Researcher: The binder covers a patch of a bacterial mRNA interferase where a helix, neighbouring strands and loops, and the C-terminal tail come together.

The target sequence is: MVPKRGDIIFLELNPRTGSEQSGYRPAIVISPEEYNRISNLTLICPITNKEKGWVFEVKLPPNLKTQGVILVDQIRAVDCRARKAKIVEQLPLDTLNEVLARLEPLLI

The starting design, a 73-residue minibinder, is: MRKKFFEKPFKAFEKALEKIKNRPDSKYSKEEIQKVYDKFKAKHDKYIKEENEKMAFRLHFAMLEEAVKMARN

Structure prediction before any mutation:
């Protein structure tokens, strides 16, 4: 399975620090499929139910199976196969574009 | 390997580092920023020269992770 940009996945997450999300948790895929295929890594942003009102949080639309907020500033590269990732739905384009807009100020 | 394809992500990283350097409340010194730049520049040039596409893409991911981490602090 090669994830594509906009996929909402569940995967095994372990914190790099003690404060990050852990367990079998949802995330969205940011990186394009070609990058993911060639590198064997995928850029993801975790999803959490614990809103803090931070500017880099993007709320999921209410009509999705997955609920919570996307933590845009906790982007990380992961091996989706090693983490037993499963694609569960697609992030609507409007929400995906908002995530990408939040990332632009952090990058270029 | 398409060398031109990888120059845009590296340029974006350079600009991100410059933005972080110029923040009035930056926690990073000019020397720390330069060390980060030199590390990624060396790897970028190495993987481009070797035509190691897999590692070049992985380096792009690492650059994005580092830029986000630094911008957040």

How do they meet?

Modeller: Mostly through the binder's third helix, which runs from target Tyr35 and Ile38 across Leu43 and Ala77 to Asp73. Its first helix reaches target Tyr35 and the tail. All structures and effects on binding here are computed, presumably reasonable guesses rather than measurements. Each variant mutates the template, meaning the best binder so far.

Researcher: Weaker or stronger: the binder with Ala12 to Gly and Glu65 to Asp?

Modeller: Predicted weaker, with no reliable placement on the target. In the template, Ala12 touches target Ile108, while Glu65 lies against target Arg76 and hydrogen-bonds to the Ala77 backbone. Aspartate may fall short of that bond, and glycine may loosen the helix.

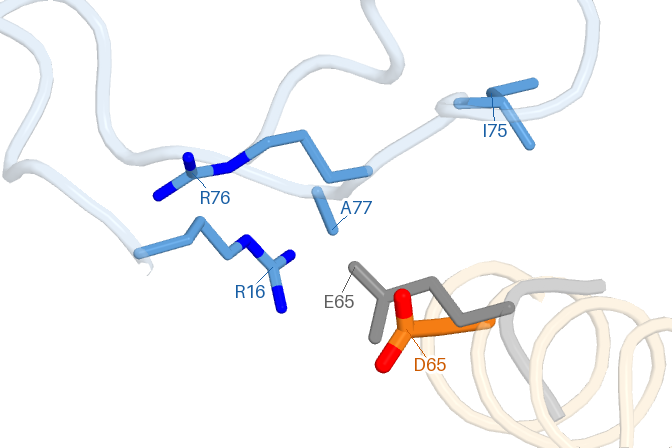
Glu65 to Asp, with the old side chain gray, the new one orange, and target Arg16, Arg76 and Ala77 blue. Throughout, dashed lines are the polar contacts of just the one model drawn; the discussion ignores those that don't recur across predictions.

Researcher: Could you check whether Ala12 to Phe with Phe61 to Val gives the target a stronger partner?

Modeller: No, a weaker one is predicted, its position uncertain. Phe61 sits among target Ser31, Tyr35, Leu41, Leu43 and Ala77. Valine probably underfills this largely hydrophobic site, though added bulk at binder position 12 could also hurt.

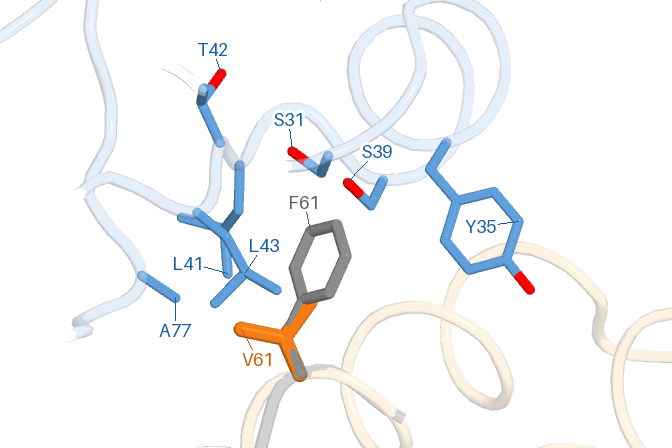
Phe61 to Val, overlaid on the template's pose, near target Tyr35, Leu41 and Leu43.

Researcher: Does the variant with Lys54 to Thr and Arg58 to Val bind more tightly?

Modeller: No, less tightly in the prediction, with no settled pose. Both original residues rest against target Ser39, and Arg58 also bonds to its backbone and touches target Leu41. Short, branched replacements probably lack the reach and suit a helix less well.

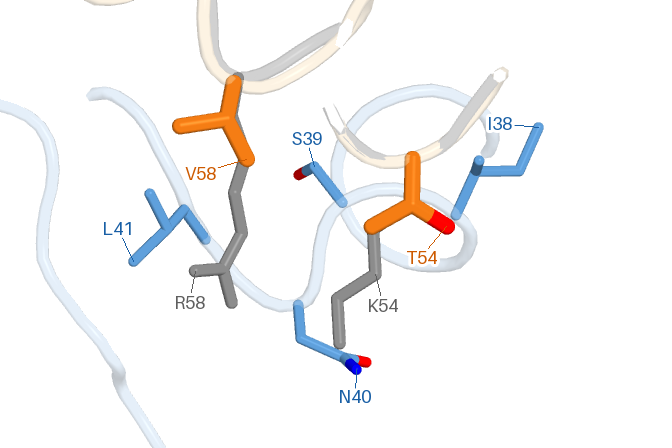
Lys54 to Thr and Arg58 to Val, overlaid on the template's pose, near target Ser39 and Leu41.

Researcher: Weaker or stronger: Glu65 to Lys alone?

Modeller: Weaker, as modelled, and not reliably docked. Lysine cannot accept a hydrogen bond from the target's Ala77 backbone, and its positive charge is presumably unwelcome beside target Arg76.

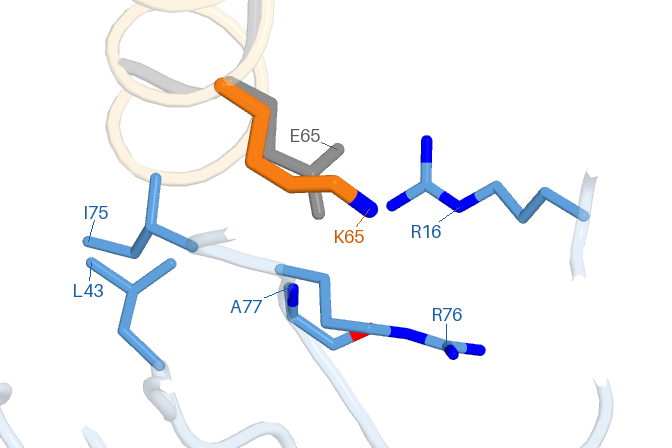
Glu65 to Lys, overlaid on the template's pose, near target Arg16, Arg76 and Ala77.

Researcher: Does Phe57 to His give the target a stronger partner?

Modeller: No, a weaker one is expected. Phe57 covers target Tyr35 and Ile38. The new contacts are uncertain, but a smaller, more polar ring likely matches that hydrophobic surface less well.

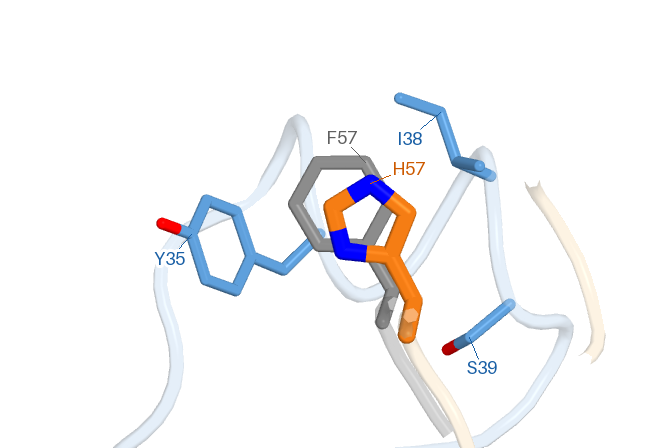
Phe57 to His beside target Tyr35, Ile38 and Ser39.

Researcher: Does the variant with Lys19 to Met and His60 to Met bind more tightly?

Modeller: No, less tightly by prediction, with its placement unresolved. Lys19 hydrogen-bonds to the backbone of target Pro105, and His60 only grazes target Tyr35. Methionine cannot donate lysine's bond, but either mutation could be responsible.

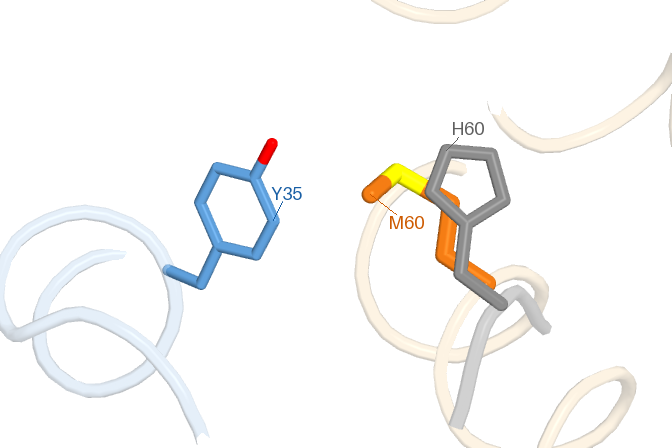
His60 to Met beside target Tyr35.

Researcher: Weaker or stronger: the binder with Arg58 to Tyr?

Modeller: Predicted weaker, without a dependable pose. Arginine's flexible chain can follow target Leu41 while bonding to the Ser39 backbone, a combination that a rigid ring probably cannot reproduce.

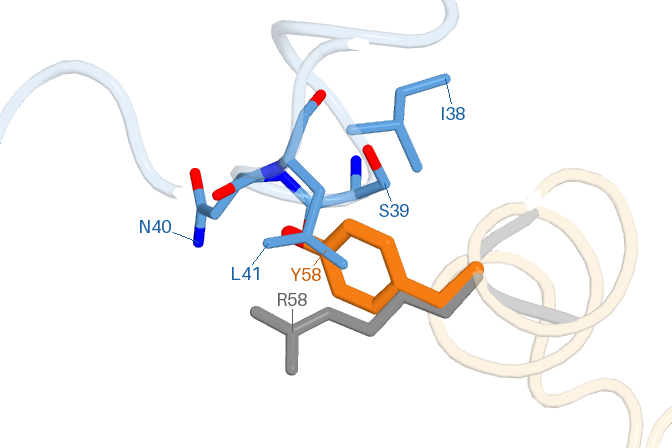
Arg58 to Tyr, overlaid on the template's pose, near target Ser39 and Leu41.

Researcher: Could you check whether Ala12 to Leu with Phe61 to Trp makes a stronger partner?

Modeller: No, the computed partner is weaker and its docking unclear. Both side chains grow, so crowding is plausible, whether from leucine at target Ile108 or tryptophan between target Tyr35 and Leu43.

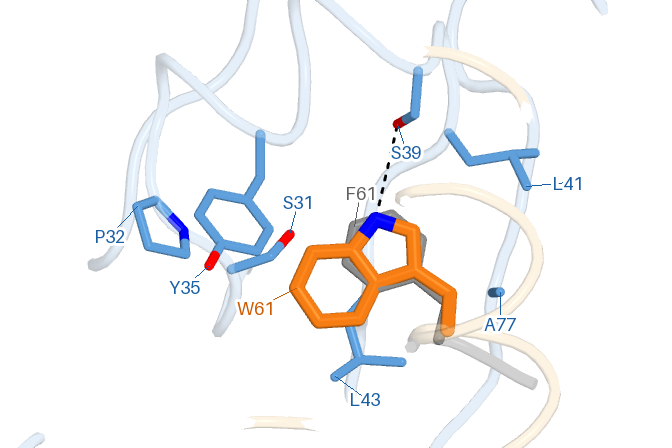
Phe61 to Trp among target Tyr35, Leu41, Leu43 and Ala77.

Researcher: Does the variant with Glu53 to Gln and Ala67 to Val bind more tightly?

Modeller: Yes, more tightly in the prediction, and it becomes the template. Gln53 keeps the contact with target Ile38, and Val67, like alanine, only brushes target Leu106 and Leu107. Target Ile108 now meets binder Lys19 instead of Ala12. Removing a charge or adding hydrophobic surface may help, but the contacts don't settle it.

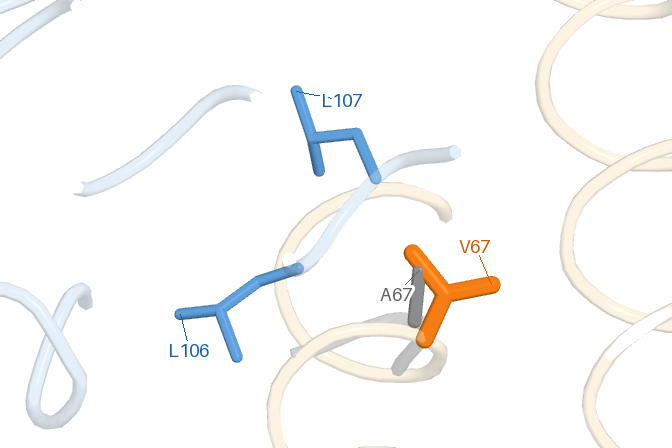
Ala67 to Val beside target Leu106 and Leu107.

Researcher: Weaker or stronger: Ala42 to Lys?

Modeller: Neither: predicted binding is about the same, so the template keeps alanine. This position is on the binder's second helix, where neither residue makes lasting contact with the target.

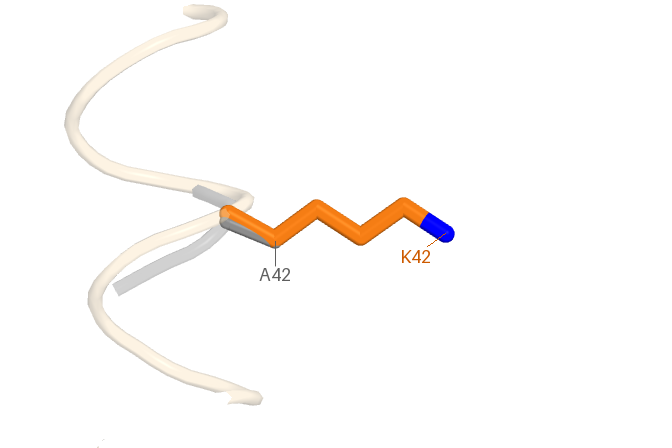
Ala42 to Lys, with no target residue close enough to draw.

Researcher: Do Glu65 to Asn and Arg72 to Tyr give the target a stronger partner?

Modeller: No, a far weaker one is predicted, with no trustworthy placement. Glu65 and Arg72 hydrogen-bond to the target backbone at Ala77 and Asp73, respectively. The replacements may disrupt both bonds, and they remove charges that complement target Arg76 and Asp73.

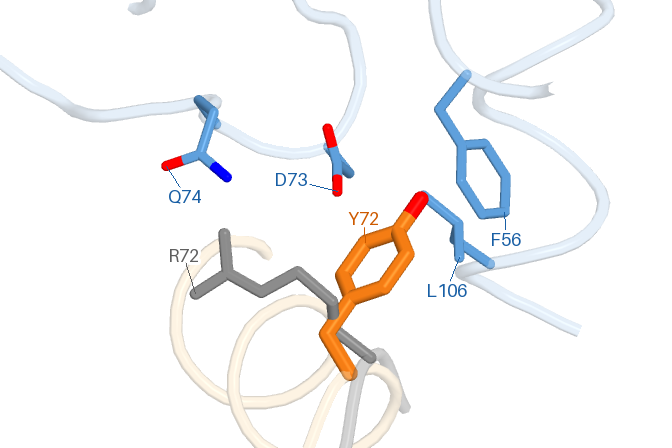
Arg72 to Tyr, overlaid on the template's pose, near target Phe56 and Asp73.

Researcher: Does the variant with Ala56 to Leu and His60 to Leu bind more tightly?

Modeller: Yes, more tightly as modelled, and both mutations join the template. His60 has been hydrogen-bonding to target Tyr35, whereas Leu60 makes no persistent target contact, nor does binder position 56 before or after. The contacts don't explain this gain.

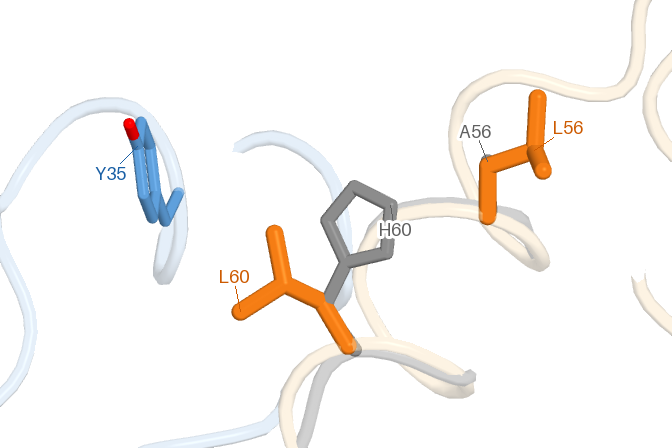
Ala56 to Leu and His60 to Leu, with target Tyr35.

Researcher: Weaker or stronger: Phe61 to Tyr with Val67 to Glu?

Modeller: Much weaker by prediction, with no clear pose. Tyrosine brings a hydroxyl to the site around target Leu41 and Leu43, and glutamate puts a charge near target Leu106 and Leu107. Burying either could be costly.

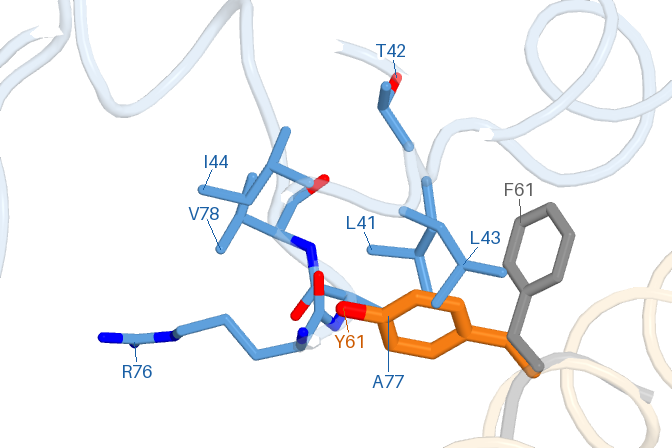
Phe61 to Tyr, overlaid on the template's pose, near target Leu41, Leu43 and Ala77.

Researcher: Could you check whether Val67 to Phe makes a stronger partner?

Modeller: No, a far weaker one is expected. The ring presses against target Leu106, which valine only skims, but the binder shifts. Its Lys19, Leu64 and Val68 lose their contacts with target Ile108, Leu107 and Leu106, respectively. The extra bulk seems to lever the binder off the tail.

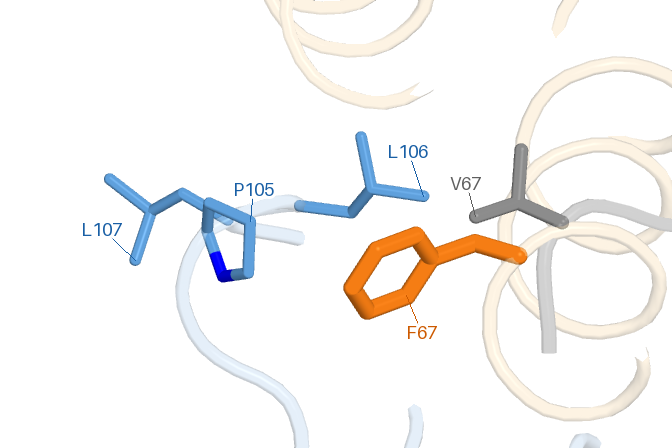
Val67 to Phe beside target Pro105, Leu106 and Leu107.

Researcher: Does the variant with Gln53 to Leu and Glu65 to Trp bind more tightly?

Modeller: No, far less tightly in the prediction, and its position is unresolved. Leucine might preserve glutamine's contact with target Ile38. Tryptophan is the likelier culprit, since it replaces the acid that bonds to the target's Ala77 backbone, but this pair cannot separate them.

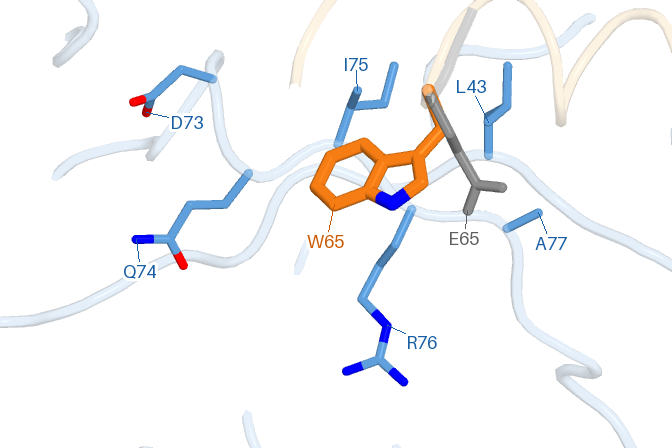
Glu65 to Trp, overlaid on the template's pose, near target Arg76 and Ala77.

Researcher: Weaker or stronger: Phe57 to Leu with Phe61 to Ile?

Modeller: Predicted far weaker, with no convincing docking. Both original rings touch target Tyr35. The replacements are still hydrophobic, which suggests that size and flat shape matter at one or both positions.

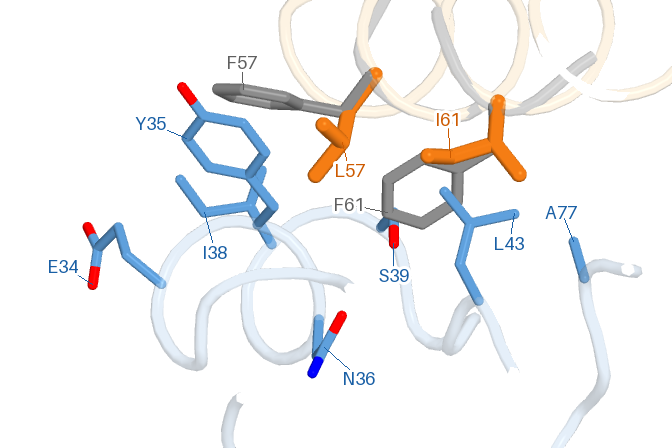
Phe57 to Leu and Phe61 to Ile, overlaid on the template's pose, near target Tyr35, Ile38 and Leu43.

Researcher: Do Lys19 to Ala and Phe61 to Asp give the target a stronger partner?

Modeller: No, a much weaker one as computed, without a reliable pose. Alanine probably cannot reach target Ile108 as Lys19 does, and aspartate would put a small, charged group against target Leu41 and Leu43.

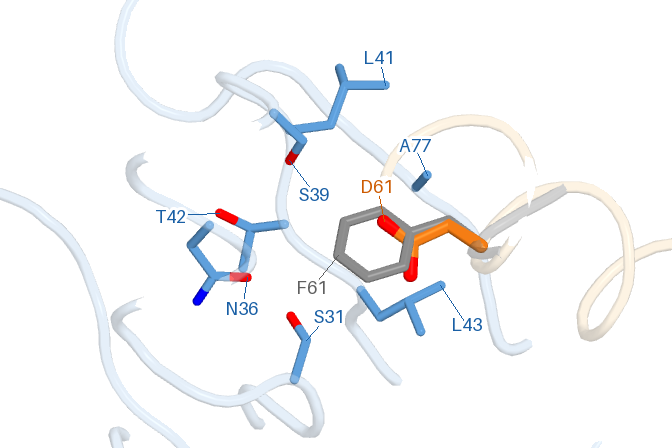
Phe61 to Asp, overlaid on the template's pose, near target Ser31, Leu41 and Leu43.

Researcher: Does the variant with Phe5 to Val and Phe61 to Trp bind more tightly?

Modeller: No, far less tightly by prediction, with uncertain placement. Both phenylalanines contact target Tyr35. Valine may leave a gap there, while tryptophan may overfill the neighbouring site.

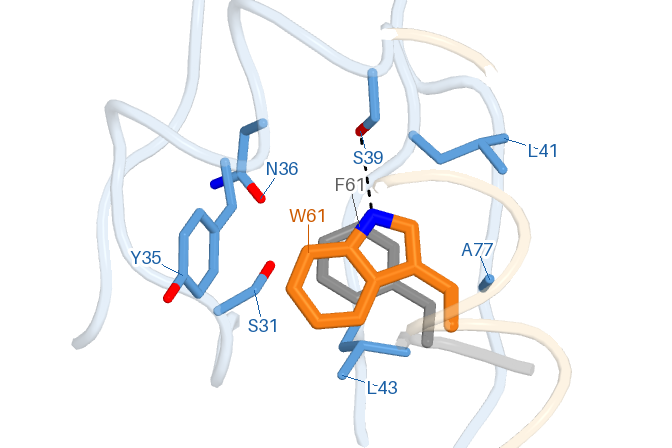
Phe61 to Trp among target Ser31, Tyr35, Leu41 and Leu43.

Researcher: Weaker or stronger: the binder with Pro9 to Lys?

Modeller: Predicted stronger, and it becomes the template. Proline has no regular target contact, and lysine only grazes target Ile108. Elsewhere, binder Arg2 gains a salt bridge to target Glu34, Leu60 meets target Tyr35, and Val67 settles against target Leu106, while Lys19 leaves target Ile108. Proline disrupts helical hydrogen bonding, so replacing it may let the first helix sit better.

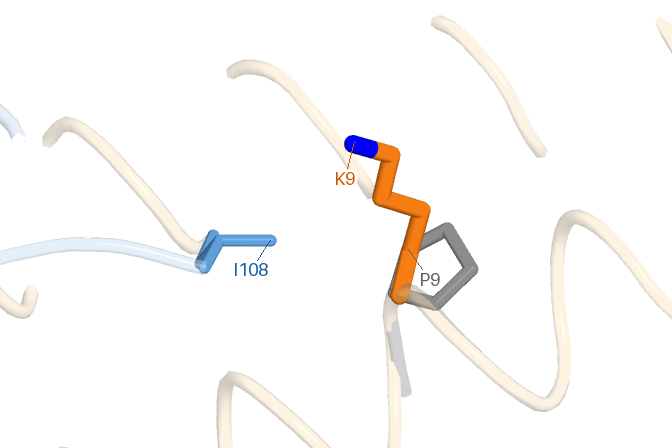
Pro9 to Lys beside target Ile108.

Researcher: Which design is best overall?

Modeller: That one, carrying Pro9 to Lys, Glu53 to Gln, Ala56 to Leu, His60 to Leu and Ala67 to Val. It is predicted to bind far better than the start, with a confidently modelled interface.

Its sequence is: MRKKFFEKKFKAFEKALEKIKNRPDSKYSKEEIQKVYDKFKAKHDKYIKEENQKMLFRLLFAMLEEVVKMARN

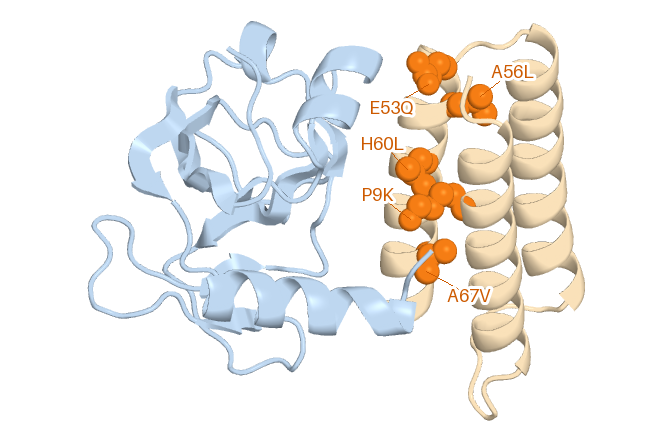
The final complex, with the target pale blue, the binder pale orange, and side chains that differ from the start as orange spheres.

Researcher: What does this target want from a binder?

Modeller: The predictions favor a helix with a hydrophobic face and long polar anchors. Phe57 covers target Tyr35 and Ile38, and Phe61 fills the site by target Leu41 and Leu43. Phe5 and Leu60 also meet target Tyr35, while Leu64, Val67 and Val68 line the target's tail.

Arg58, Glu65 and Arg72 hydrogen-bond to the target backbone at Ser39, Ala77 and Asp73, respectively. Glu65 also forms a salt bridge with target Arg16, and Arg72 with target Asp73.

Single mutations argue against proline at binder position 9, histidine at 57, tyrosine at 58, lysine at 65 and a bulky ring at 67. The predictions also favor keeping Phe61: every variant replacing it fares worse, although each carries a second mutation.